User: The target is a DUF192 domain-containing protein from unclassified Candidatus Hadarchaeia, possibly just one domain of it: MRLVNLTTGKLLASEVELADTFWRRFRGLMLRGKFQQGKALLFKFPKPGRRSVHMWFVRFSIDLVYLDSSFRVVELRAQLKPWRFYRPRATVSYLIELPAGTISRVRVEVGHEISLEGKR

The starting binder is a nanobody: QVQLQESGGGLVQAGGSLRLSCAVSGSISSLNILGWYRQAPGKQREFVASILSGGITEYRDSVKGRFTISRDNAKNTVYLQMNSLKPEDTAVYYCNALKAVDGHVGDTDLYWGQGTQVTVSS

Predicted complex (target, then binder):
Amino acid sequence: MRLVNLTTGKLLASEVELADTFWRRFRGLMLRGKFQQGKALLFKFPKPGRRSVHMWFVRFSIDLVYLDSSFRVVELRAQLKPWRFYRPRATVSYLIELPAGTISRVRVEVGHEISLEGKR
Amino acid sequence: QVQLQESGGGLVQAGGSLRLSCAVSGSISSLNILGWYRQAPGKQREFVASILSGGITEYRDSVKGRFTISRDNAKNTVYLQMNSLKPEDTAVYYCNALKAVDGHVGDTDLYWGQGTQVTVSS
Repeated sequence: MRLVNLTTGKLLASEVELADTFWRRFRGLMLRGKFQQGKALLFKFPKPGRRSVHMWFVRFSIDLVYLDSSFRVVELRAQLKPWRFYRPRATVSYLIELPAGTISRVRVEVGHEISLEGKR
Repeated sequence: QVQLQESGGGLVQAGGSLRLSCAVSGSISSLNILGWYRQAPGKQREFVASILSGGITEYRDSVKGRFTISRDNAKNTVYLQMNSLKPEDTAVYYCNALKAVDGHVGDTDLYWGQGTQVTVSS
């Protein structure tokens, strides 16, 4: 599975893990040793809401891309460091967690449309 | 409502030891993550040590091997044993706790204590 920015044509991630159950969302990136460029963790929430992220026991910095129900970017947080907390202003249906620097590298902006595509 | 109260701070010579305690009001077992932060004058608050409810610990690199975090659920208390203290360890030390019902992403309650001063003289 791949995440592509349809607005810009750029690839966000080539290897996408789905956090689409309570337990997968619960653990997230905690206690992982690494989070390599080209990877993403995609959260699908059962209901729209504000979805805070805590970085306790997350051992690396990450980028956050918050999406509405139409897979459109509504909020971004770049470079969220270990042992920090982020509370978004937007109500969202999805969250993409990416290795730190991905937002800047592929120039993700609010309003961009994202696509989750088939294989790889 | 969770309340955290630190104790055990004080003045100590370089090379010495202190044990900080953090008393937790209510049940400590309902808190997913417990930890210690510190703030020196003119600096930002920084992570020192943390412990998960399952016992997994992490430390700031500069304190590894010198500091040990532990918890005693029967006493509703978190400890920070600080050995081989250095003048650069001088700071106000804060206990903190997270109640993260939904885990990594979701609603998180973050609690802080009032702090206890640790001063390490050379």

Where do they meet?

Advisor: The binder's CDR1, CDR2 and framework gather around target W56, F57 and W83. Its CDR3 runs along target S52 to H54 and reaches F43, F45 and L95. Numbering is sequential along each chain, not an antibody scheme. Every structure and outcome here is a computed estimate, plausible but unmeasured. Each step is compared with the template, the best design so far.

User: What does A100W do in CDR3?

Advisor: It ranks lower. Alanine only grazes target F26 and H54, and tryptophan yields no reliable pose, perhaps for lack of room.

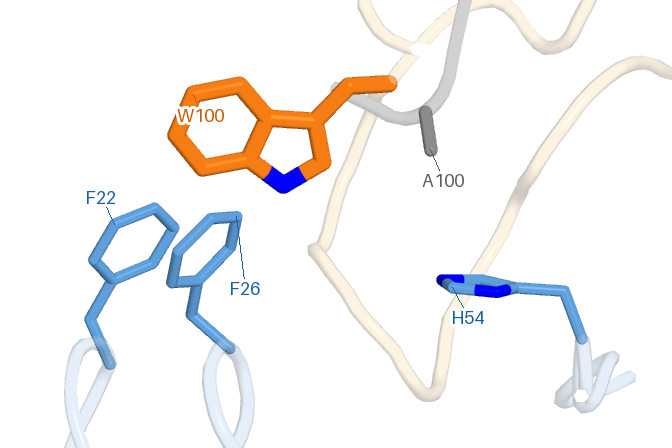
A100W near target F22, F26 and H54, with the old side chain gray, the new one orange and target residues blue. Dashes in these pictures mark polar contacts in a single prediction; the text goes by what most predictions agree on, which may be fewer bonds.

User: And S50K with I56L, in CDR2?

Advisor: The pair ranks far lower. Binder S50 rests against target F57 and W83, and I56 against target L31. The new pose is uncertain. Lysine may fit poorly beside those rings, but neither swap is isolated.

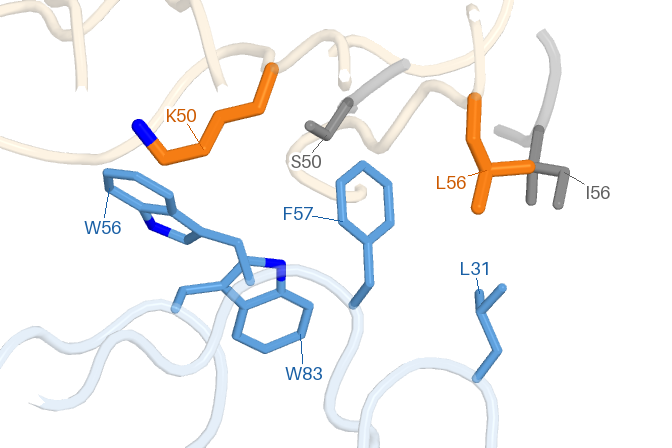
S50K and I56L near target L31, F57 and W83.

User: What about S50A with G106S in CDR3?

Advisor: This ranks lower, with no dependable pose. Alanine removes a hydroxyl beside target F57 and W83, while serine adds a side chain where the binder pairs backbones with target S52. Either could matter.

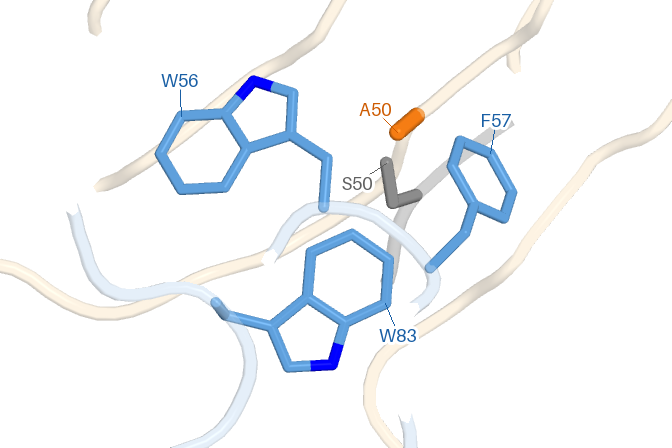
S50A near target W56, F57 and W83.

User: How does E58F fare in CDR2?

Advisor: It ranks far lower. Glutamate lies against target F57 and W83 and forms a salt bridge with R59. Phenylalanine gives no trustworthy pose and cannot pair with arginine, so the charge probably matters.

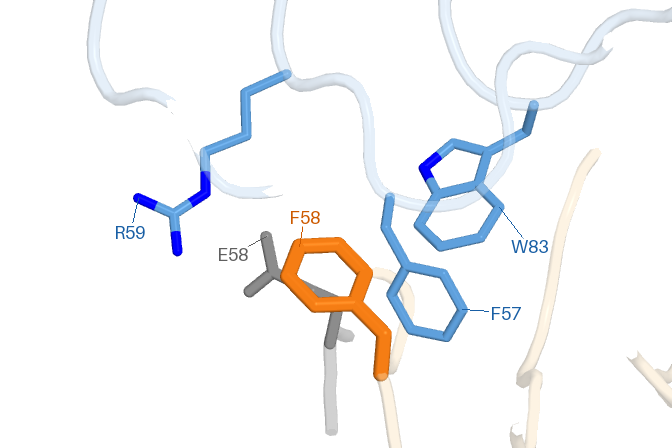
E58F near target F57, R59 and W83.

User: And G103T with G106T, both in CDR3?

Advisor: Together they rank lower. The glycines' backbone hydrogen bonds to target H54 and S52 disappear, and the threonines merely brush target R25 and R51. Binder D107 gains a salt bridge to target R51, but the loop may need glycine's flexibility.

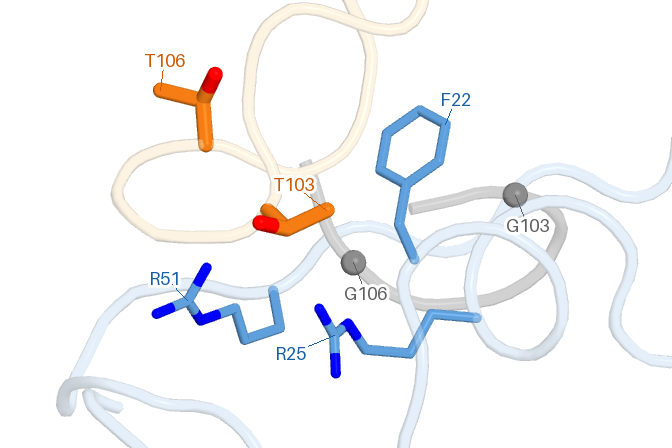
G103T and G106T near target F22, R25 and R51, with the old binder laid onto the new pose.

User: What about G103L alone?

Advisor: It ranks lower. Glycine bonds to target H54 through its backbone, whereas leucine leaves the pose unresolved, suggesting that a side chain disturbs this stretch.

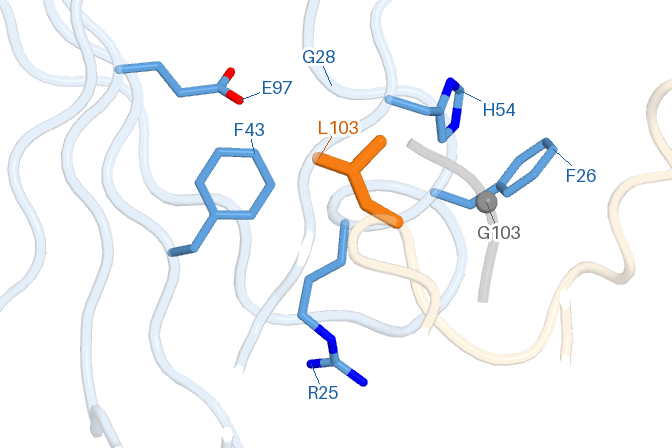
G103L near target F26, H54 and E97.

User: What happens with T108I in CDR3?

Advisor: The design ranks higher and becomes the template. Threonine touches only target F85. Isoleucine keeps that contact, adds S52, V53 and H54, and makes a backbone hydrogen bond to target R87. A larger, nonpolar side chain seems to fill this patch better.

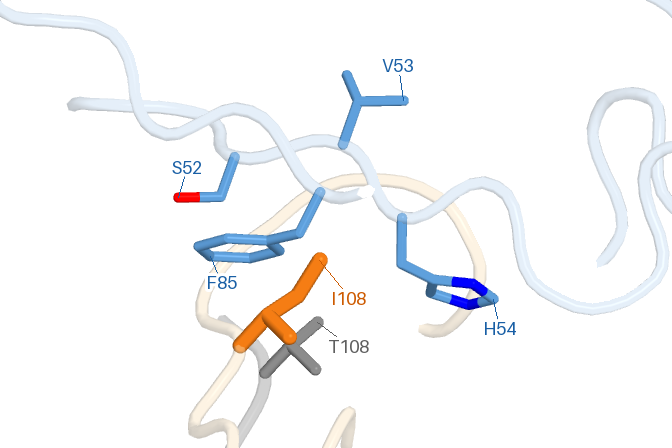
T108I near target S52, V53, H54 and F85.

User: And G54S in CDR2 with K99R in CDR3?

Advisor: This pair ranks higher, and both swaps join the template. Neither position touches the target consistently, before or after, so contacts do not explain the gain, and neither swap can be credited alone.

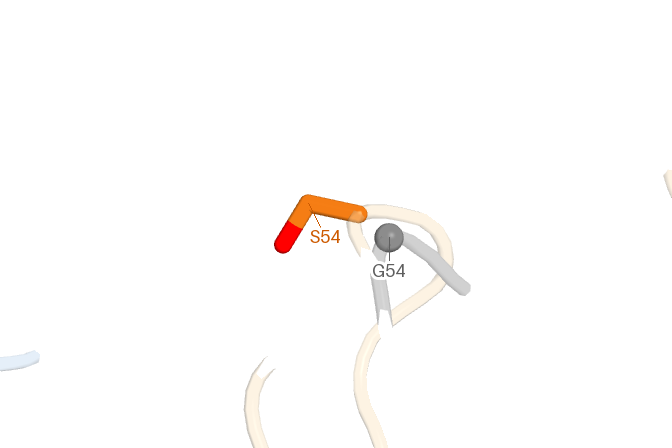
G54S, with no target residue close enough to draw.

User: How about L98F with D102S, in CDR3?

Advisor: That ranks far lower. Phenylalanine meets target H54 and W56 just as leucine does, but binder L110 loses target W56, possibly through crowding. Position 102 stays at the fringe, near target F26, and loses its charge. The two effects cannot be separated.

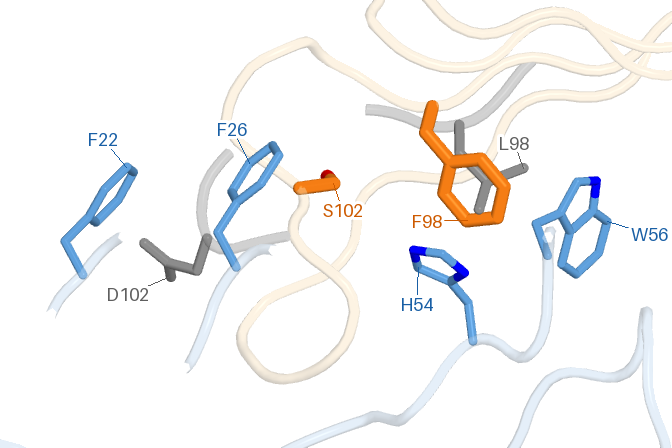
L98F and D102S near target F22, F26, H54 and W56.

User: What does I108F do?

Advisor: It ranks about the same, so isoleucine stays. The ring keeps target S52, H54, F85 and the backbone bond to R87, trading contact with V53 for packing against R87. Either hydrophobic shape appears acceptable.

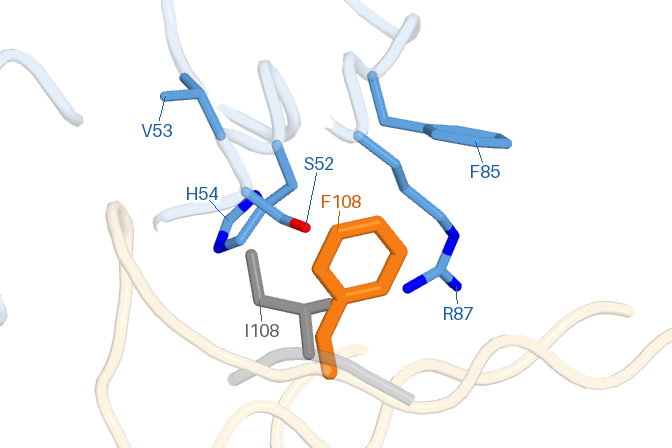
I108F near target S52, V53, H54, F85 and R87.

User: And T57N in CDR2?

Advisor: The ranking is essentially unchanged, and the template keeps threonine. Both side chains only skim target F57, so there is presumably little to gain or lose.

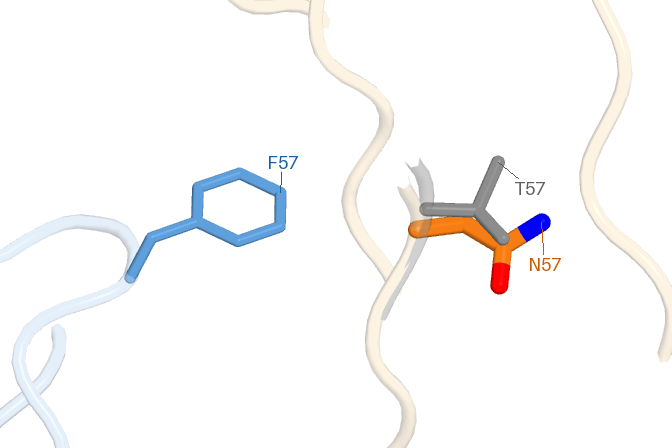
T57N near target F57.

User: What about D102E in CDR3?

Advisor: It ranks higher and enters the template. Aspartate has only glancing contact with target F22, R25 and F26, while glutamate forms a salt bridge with target R51. One extra methylene likely brings the same charge within reach.

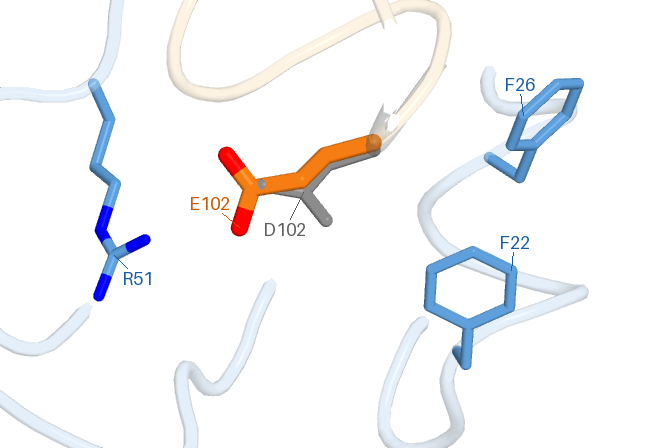
D102E near target F22, F26 and R51.

User: And G103R with V105G, in CDR3?

Advisor: The combination ranks far lower. Glycine 103 now only grazes target F26 and H54, whereas arginine makes many contacts, including a salt bridge to target E97. But binder H104 loses target F26, G28 and M30, and removing valine forfeits packing against target F43, F45, R51, V53 and L95. Those losses plausibly outweigh the gains.

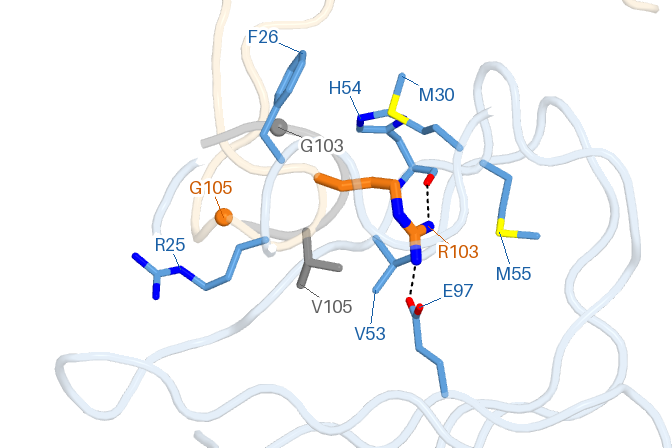
G103R and V105G near target R25, V53, H54 and E97.

User: How do I33F in CDR1 and T57I in CDR2 fare?

Advisor: They rank lower. Phenylalanine keeps isoleucine's contacts with target W56 and F57 and adds M30 and H54, while binder position 57 stays peripheral. Binder Y37 loses its hydrogen bond to target W56, although N96 gains one. The ring may unsettle this cluster, but the swaps come together.

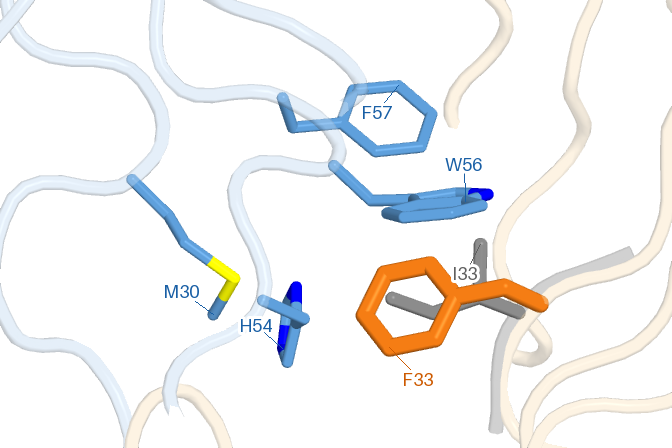
I33F near target M30, H54, W56 and F57.

User: What about S50I alone?

Advisor: It ranks far lower, without a credible pose. Serine's spot against target F57 and W83 probably suits something small and polar, consistent with the earlier lysine and alanine steps.

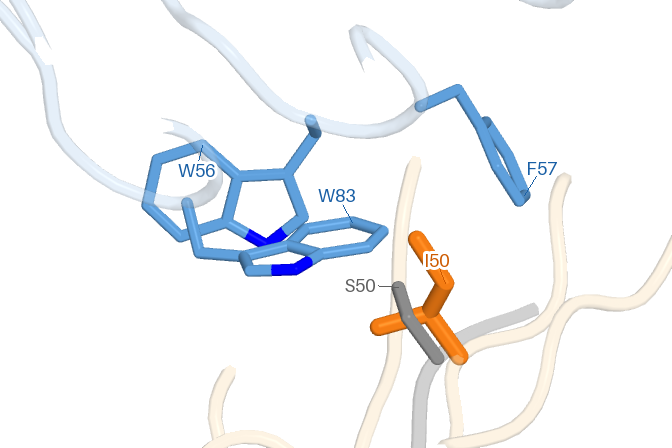
S50I near target W56, F57 and W83.

User: And S54R in CDR2 with G103R?

Advisor: These rank far lower. Binder position 54 still has no steady partner. Arginine 103 leans on target F26, while binder H104 loses its backbone bond to that residue and its packing against target E97. Disturbing H104 is a likely cause, though S54R could contribute.

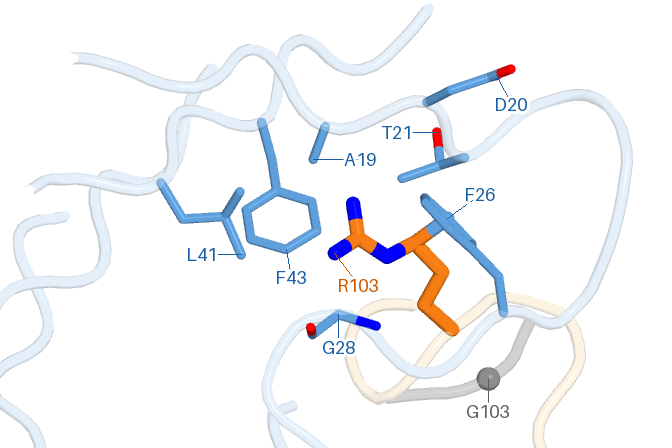
G103R near target F26, G28 and F43.

User: What does G103V do?

Advisor: It ranks far lower. The pose shifts, valine sits loosely by target R51 instead of F26 and H54, and binder H104 loses target F26, G28 and M30. Every replacement tried here fits the idea that glycine lets the loop seat H104.

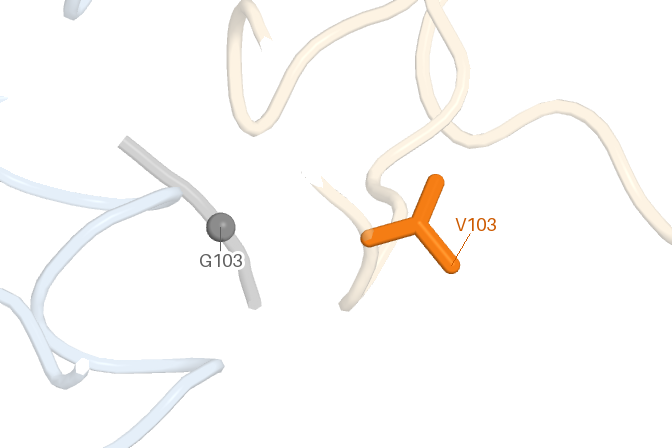
G103V, with the old binder laid onto the new pose and no target residue close enough to draw.

User: And L52R in CDR2 with L110F in CDR3?

Advisor: This step ranks far lower. Arginine keeps leucine's contact with target F57, but binder I56 loses target L31. Phenylalanine 110 retains target W56 and loses F85. Charge beside a hydrophobic patch or an ill-fitting ring could be responsible.

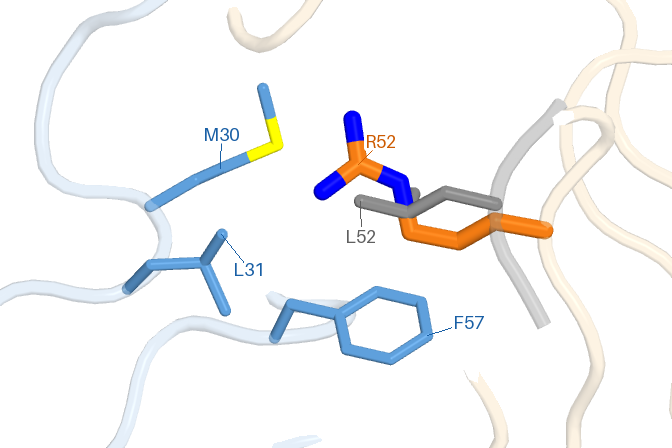
L52R near target M30, L31 and F57.

User: Which design is best overall?

Advisor: The template carrying G54S, K99R, D102E and T108I ranks far higher than the start and has a confidently predicted interface: QVQLQESGGGLVQAGGSLRLSCAVSGSISSLNILGWYRQAPGKQREFVASILSSGITEYRDSVKGRFTISRDNAKNTVYLQMNSLKPEDTAVYYCNALRAVEGHVGDIDLYWGQGTQVTVSS

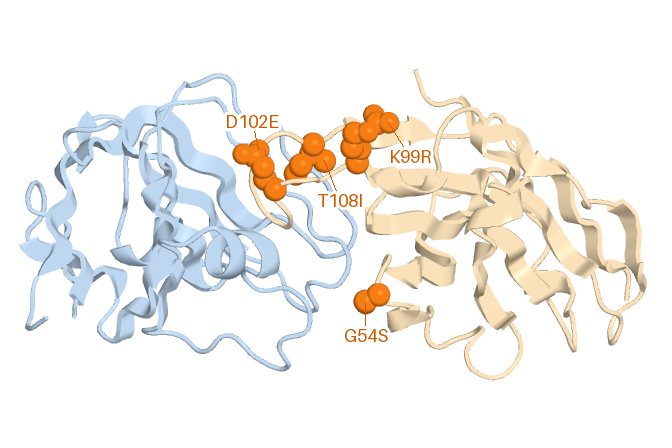
The final complex, with the target pale blue, the binder pale orange and side chains that differ from the start as orange spheres.

User: What does this target want from a binder?

Advisor: The predictions favor a CDR3 that pairs backbones with the target through H104 and G106. Binder H104 also hydrogen-bonds to target E97, and V105 supplies hydrophobic packing against target F43, F45, V53 and L95. They favor glycine at binder position 103, isoleucine or phenylalanine at 108 against target F85, and glutamates at 58 and 102 facing target R59 and R51.

Around target W56, F57 and W83, the preferred design keeps aliphatic I33, L52, L98 and L110, aromatic Y37 and F47, and small, polar S50.

The predictions argue against side chains at binder position 103, bulk at 50 or 100, and phenylalanine at 58. Aromatics at 33, 98 and 110, arginine at 52 and replacements at 105 or 106 also look unfavorable, though each appears only in paired swaps. Extra contacts seem worth little when they displace those already holding the interface.